# Mutating a minibinder against beta-hydroxyacyl-ACP dehydratase

The target is beta-hydroxyacyl-ACP dehydratase from Dysosmobacter sp., possibly a single domain of it.

Target sequence: MLLIDEVNELIPGQRITATFWVDPAREIFKGHCPGAPVLPGVYTMEATAQATDLVLMTKPAYADKVPLFLGINNVKFRKKILPGDTLEIHAELLSERAKKAIATCKCAVYTAGDLAAETGVTIAMR

Starting binder: MSRRRTAERYLRFDGRVKARITLTENDNGTETAKIKFDPDVDREERRAVLRQLVRIVRALQELLEQ

All structures and binding outcomes here are computational predictions, and none has been measured.

## 1. Binder positions 43 and 46

What happens when the binder's helix takes Arg43Lys and Arg46Glu?

Result: The design comes out behind the parent sequence, here the starting binder, in the prediction. Arg43 forms a salt bridge with target Asp5, whereas lysine, though also positive, finds no steady partner. Position 46 gains hydrogen bonds to target Gln50 and the Met1 backbone, but brings its negative charge near the target's own Glu46. The lost bridge and the repulsion may both contribute.

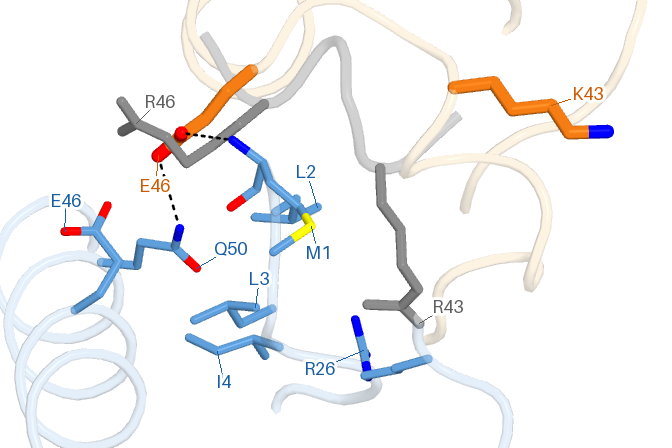
Arg43Lys and Arg46Glu near target Met1, Glu46 and Gln50, with old side chains gray, new ones orange and target residues blue. Here and below, any dashes link polar atoms that lie close in one sampled model; the text follows the consensus of the predictions, so the two can differ.

## 2. Binder positions 43 and 58

How does the helix respond to Arg43Val and Arg58Thr?

Result: This design underperforms badly in silico, and cannot be placed reliably on the target. Valine cannot reproduce the salt bridge from Arg43 to target Asp5, while Arg58 only grazes target Ala63 in the parent sequence. Both new residues branch close to the backbone, which may also strain the helix.

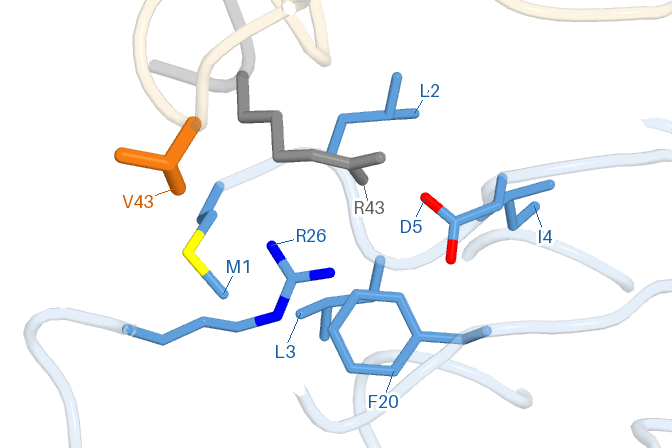
Arg43Val, overlaid on the earlier pose, near target Asp5 and Arg26.

## 3. Binder positions 31 and 54

What about Glu31Asp in the binder's third strand, with Val54Pro in its helix?

Result: The pair is predicted to strengthen binding, and this design becomes the parent sequence. Asp31, like the glutamate, only skims target Leu10, Ile11 and Pro12. Val54 lies against target Met57 and Thr58, whereas Pro54 meets target Leu54 and Met57, and binder Leu53 loses its contact with that leucine. Proline often disrupts helices, but its compact ring may suit this nonpolar patch. Neither mutation is tested alone, so neither can claim the gain.

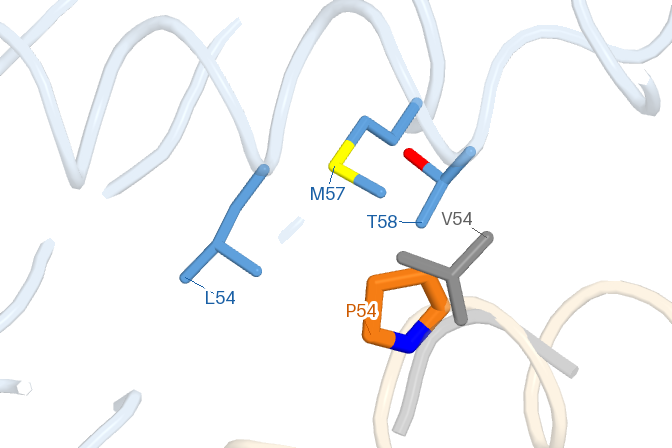
Val54Pro beside target Leu54, Met57 and Thr58.

## 4. Binder positions 54 and 58

Where do Pro54Leu and Arg58Tyr take the helix?

Result: The design falls far behind in the prediction, with no dependable bound arrangement. Leucine may be too large for the spot against target Leu54 and Met57 that accepts proline. Tyrosine also puts a rigid ring where flexible Arg58 brushes target Pro60 and Ala63, so either mutation could be responsible.

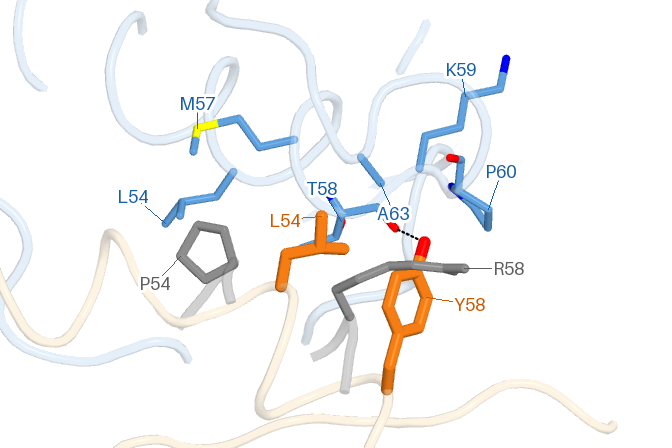
Pro54Leu and Arg58Tyr near target Leu54, Met57, Pro60 and Ala63.

## 5. Binder positions 46 and 51

What follows from Arg46Asn and Arg51Met, both in the helix?

Result: Binding is predicted to weaken greatly. In the parent sequence, Arg46 forms a salt bridge with target Glu6 and Arg51 rests on target Leu2. Now the binder shifts: Asn46 hydrogen-bonds to the target's Met1 backbone, Met51 meets target Met57, and binder Arg47 leaves target Leu2 and Asp5. New strand contacts, including a bridge from binder Lys36 to Glu6, apparently fail to compensate.

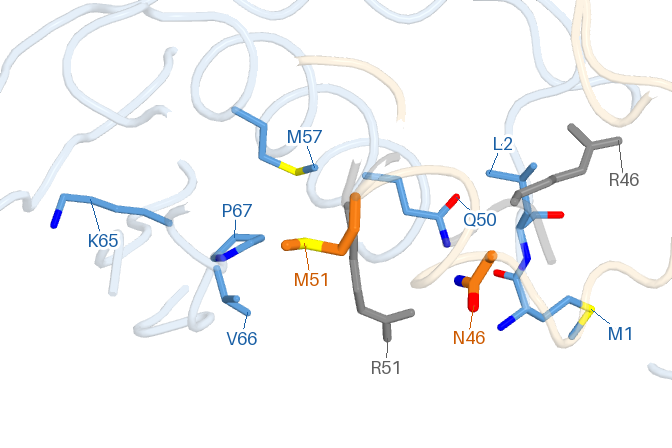
Arg46Asn and Arg51Met near target Met1, Leu2 and Met57, with the old binder overlaid on the new pose.

## 6. Binder positions 34 and 50

How does Lys34Thr in the strand fare alongside Leu50Lys in the helix?

Result: The design heavily underperforms the parent sequence in silico, and its position becomes uncertain. Lys34 lies only loosely against target Asn8 and Glu9, but Leu50 nestles against target Ile4, Asp5, Glu6 and Val7. Burying a charge at this sheltered position is the likelier problem, despite the acids nearby.

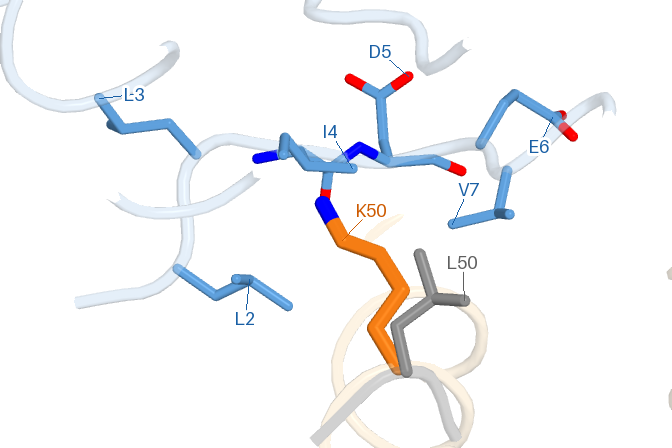
Leu50Lys, overlaid on the earlier pose, beside target Ile4, Asp5, Glu6 and Val7.

## 7. Binder positions 32 and 58

What do Thr32Phe in the strand and Arg58Met in the helix bring?

Result: Predicted binding is much weaker, and no credible complex emerges. Thr32, a small polar residue well suited to strands, sits against target Glu9, and an aromatic ring may fit that charged neighbor poorly. Methionine keeps much of the reach of Arg58 near target Pro60 and Ala63 but drops its charge, which could also matter.

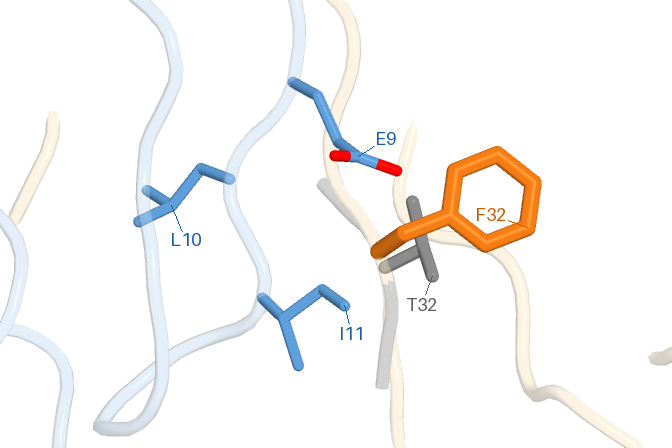
Thr32Phe near target Glu9, Leu10 and Ile11.

## 8. Binder positions 50 and 53

Suppose the helix carries Leu50Ile and Leu53Arg: what then?

Result: The design comes out far behind in the prediction and lacks a trustworthy placement. Isoleucine preserves the nonpolar character facing target Ile4 through Val7. Arginine, however, puts a long, charged side chain where Leu53 covers target Val7, making it the more plausible cause.

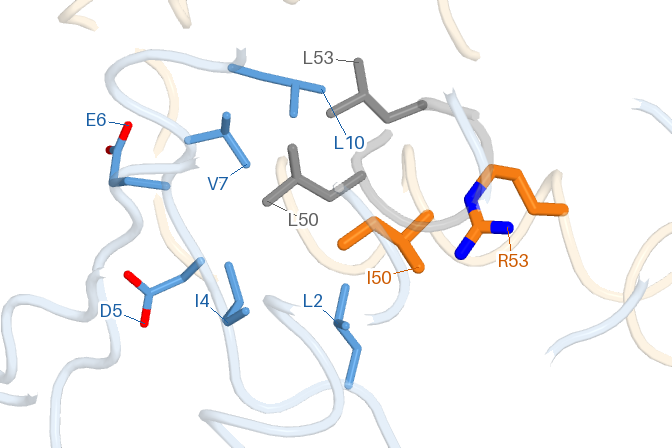
Leu50Ile and Leu53Arg, overlaid on the earlier pose, near target Ile4, Val7 and Leu10.

## 9. Binder positions 35 and 37

What is the effect of Ile35Lys and Phe37Glu in the third strand?

Result: Together they are predicted to weaken binding sharply. Ile35 sits against target Val7, which lysine only brushes. Phe37 grazes target Asp5 and Glu6, and its replacement brings a like charge close to Glu6. Binder Thr30 and Thr32 also lose target Ile11 and Glu9, suggesting that the strand as a whole fits less well.

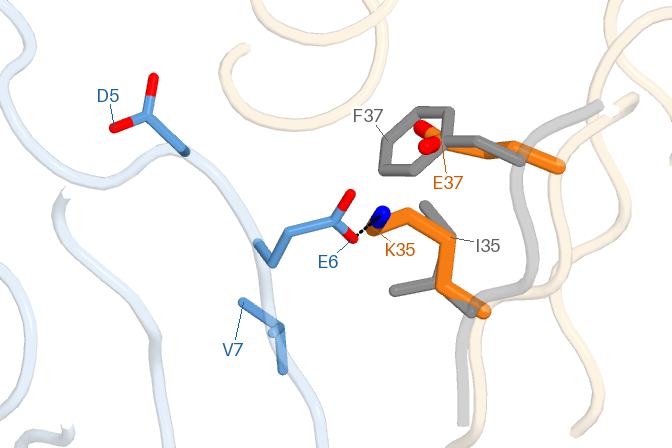
Ile35Lys and Phe37Glu beside target Asp5, Glu6 and Val7.

## 10. Binder positions 47 and 50

How do Arg47His and Leu50Ile play out in the helix?

Result: This design outperforms the parent sequence in silico and replaces it. Arg47 bridges to target Asp5 but lies near the positive target Arg26. His47 hydrogen-bonds to Asp5 and stays against target Leu2 without that repulsion. Ile50 retains target Ile4, Asp5 and Glu6, trading Val7 for Leu2.

Nearby, binder Arg43 gains a salt bridge with target Asp23, and binder Arg46 a hydrogen bond to the Asp5 backbone. The credit belongs to the pair, though isoleucine's acceptance here points further toward Leu53Arg as the trouble in design 8.

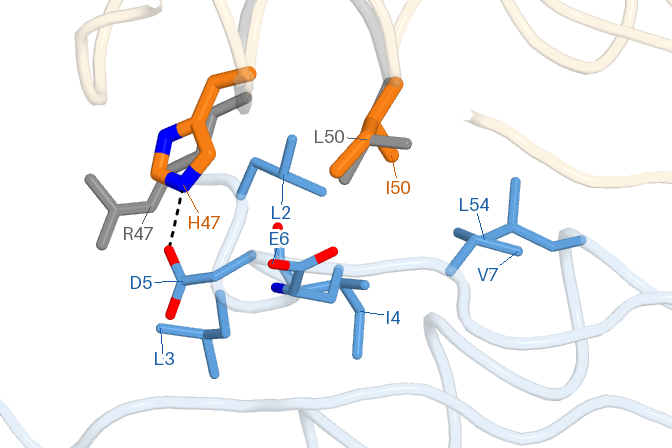
Arg47His and Leu50Ile beside target Leu2, Ile4, Asp5 and Glu6.

## 11. Binder positions 34 and 51

What comes of Lys34Glu in the strand and Arg51Lys in the helix?

Result: The prediction puts this design behind the parent sequence. Lys51 keeps the arginine's contact with target Leu2. Glu34 loses the lysine's light touch on target Asn8 and Glu9, and binder Thr32 moves from Glu9 to target Ile11. An acid may be unwelcome beside this acidic strand, although no direct repulsion appears.

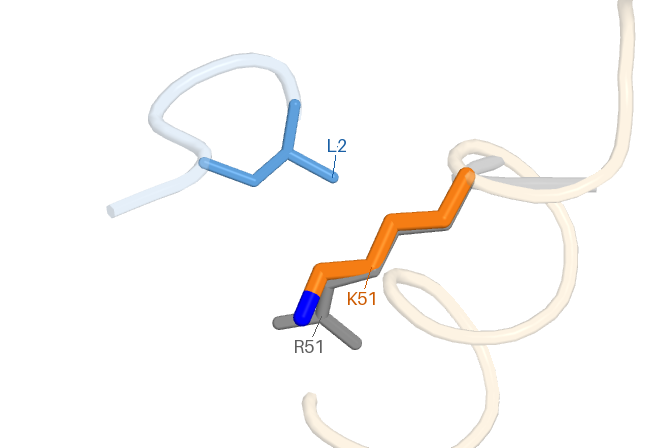
Arg51Lys beside target Leu2.

## 12. Binder positions 57 and 58

What if the later part of the helix takes Val57Tyr and Arg58Ala?

Result: The design underperforms by a wide margin in silico, with no reliable docking position. Val57 fits against target Thr58, where tyrosine may be too bulky. Alanine probably cannot reach target Ala63 as Arg58 does.

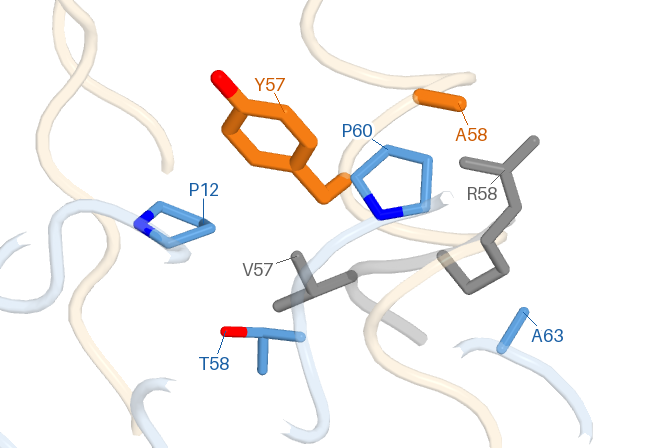
Val57Tyr and Arg58Ala near target Thr58, Pro60 and Ala63.

## 13. Binder positions 31 and 43

How does the binder do with Asp31Gln in the strand and Arg43Glu in the helix?

Result: It comes out well behind, a large loss in the prediction. Gln31 makes firmer contact with target Pro12, but binder Thr30 and Thr32 lose theirs with the target strand. Arg43 lies on target Trp21 and bridges to Asp23; Glu43 instead bridges to target Arg26 while approaching the negative Asp5. This mixed patch offers either charge a partner, but seems to prefer arginine.

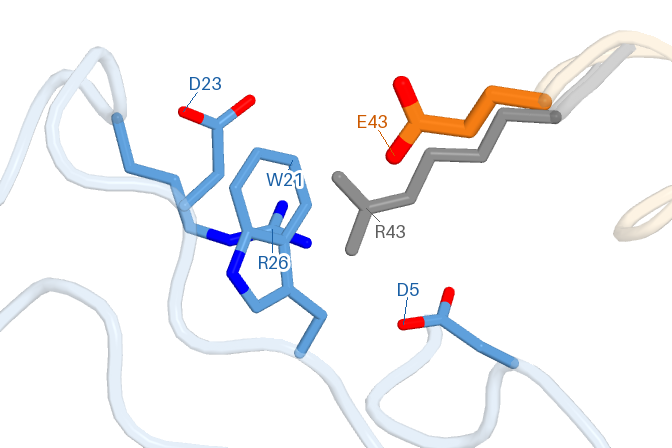
Arg43Glu among target Asp5, Trp21, Asp23 and Arg26.

## 14. Binder positions 33 and 51

What happens with Ala33Ser in the strand and Arg51Pro in the helix?

Result: A large weakening of binding is predicted. Ser33 keeps both the backbone hydrogen bond and the close contact with target Leu10, and Pro51 still meets target Leu2. Binder Arg46 no longer rests on target Asp5, but the contacts hardly explain so large a drop. A hydroxyl beside leucine, or a second helical proline so near Pro54, may be costly.

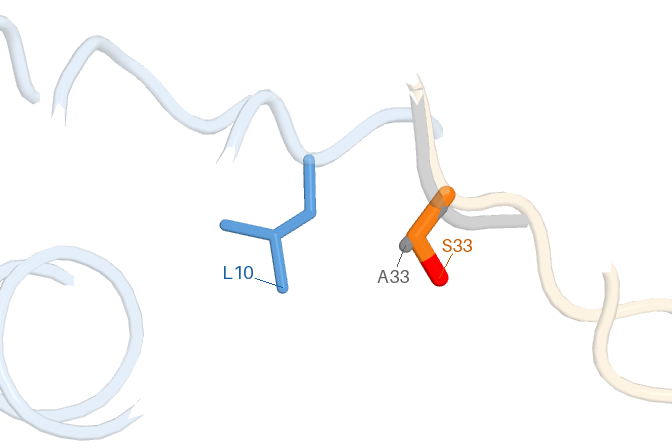
Ala33Ser beside target Leu10.

## 15. Binder positions 23 and 43

What about Leu23Ile in the binder's second strand, with Arg43Ser in the helix?

Result: The design underperforms the parent sequence in silico. Ile23 gives up a faint contact with target Pro12, and short Ser43 reaches neither target Trp21 nor Asp23. Binder Arg46 takes over the contact with Trp21, which may soften the loss.

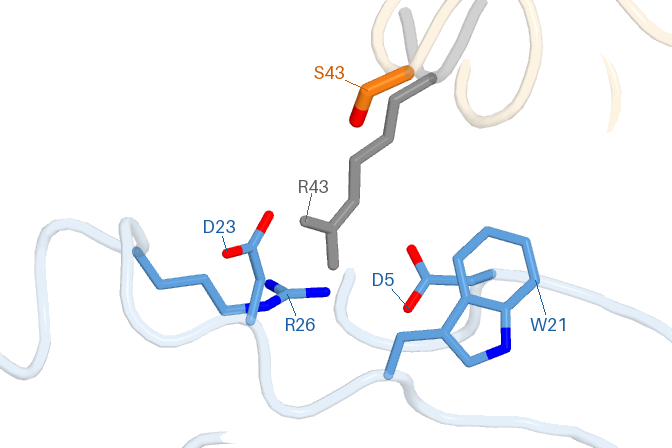
Arg43Ser near target Trp21 and Asp23.

## 16. Binder positions 43 and 51

Where do Arg43Asp and Arg51Asp leave the helix?

Result: They leave it far behind in the prediction, without a convincing bound structure. Asp43 would face target Asp5 and Asp23 with the same charge, and Asp51 lacks the long hydrocarbon stem that arginine or lysine can lay against target Leu2. Both changes plausibly hurt.

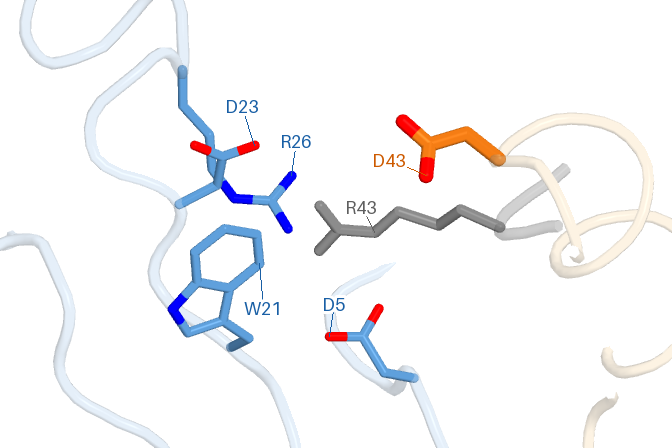
Arg43Asp near target Asp5, Trp21 and Asp23.

## 17. Binder positions 23 and 47

How do Leu23Val in the second strand and His47Asp in the helix fare?

Result: Binding is predicted to be much weaker. Val23 loses the faint touch on target Pro12, and binder Thr32 leaves target Glu9. Asp47 still contacts target Leu2 but loses the hydrogen bond to target Asp5, probably because a charged aspartate has no hydrogen to donate from its side chain.

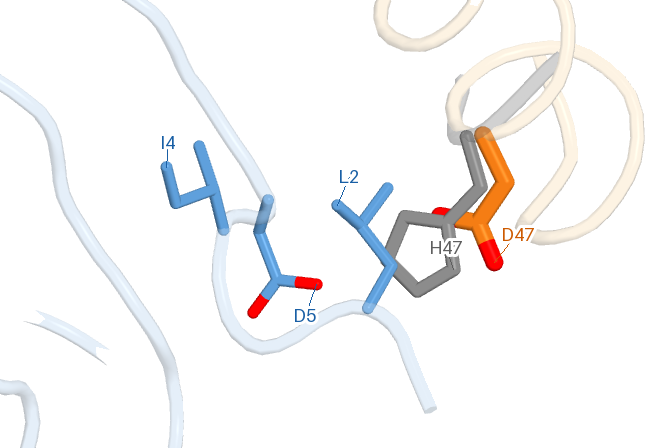
His47Asp beside target Leu2, Ile4 and Asp5.

## What this target asks of a binder

Design 10 is the best overall, carrying Glu31Asp, Arg47His, Leu50Ile and Val54Pro. It comes out far ahead of the starting binder in the prediction, with a confidently modelled interface.

Final binder: MSRRRTAERYLRFDGRVKARITLTENDNGTDTAKIKFDPDVDREERHAVIRQLPRIVRALQELLEQ

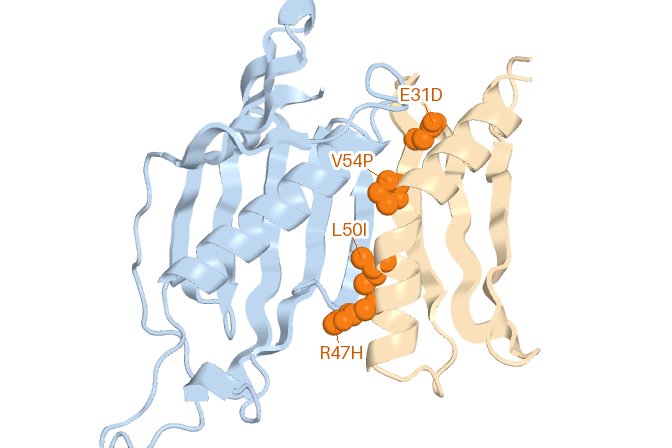
The final complex, with the target pale blue, the binder pale orange and the mutated side chains as orange spheres.

Because the mutations come in pairs, preferences at single positions remain inferences. The predictions favor a binder strand running along the target's own: Ala33 makes a backbone hydrogen bond to target Leu10, while Thr30, Thr32 and Ile35 meet target Ile11, Glu9 and Val7.

On the binder's helix, they favor modest nonpolar side chains: Ile50 against target Leu2 and Ile4, Leu53 against Val7, Pro54 against Leu54 and Met57, and Val57 against Thr58. Long side chains line the edges, with binder Arg51 on target Leu2, Arg58 on Ala63, and Gln61 hydrogen-bonding to the Thr58 backbone.

For the target's acidic patch, they favor positive charges and hydrogen-bond donors: binder Arg43 against Trp21 and Asp23, Arg46 for Glu6 and the Asp5 backbone, and His47 for Asp5.

They disfavor designs that put acids at binder positions 34, 37, 43, 46, 47 or 51, charges at 35, 50 or 53, or bulkier side chains at 32, 54 or 57. Every design that replaces Arg43 or Arg58 also falls behind, so the predictions favor keeping both.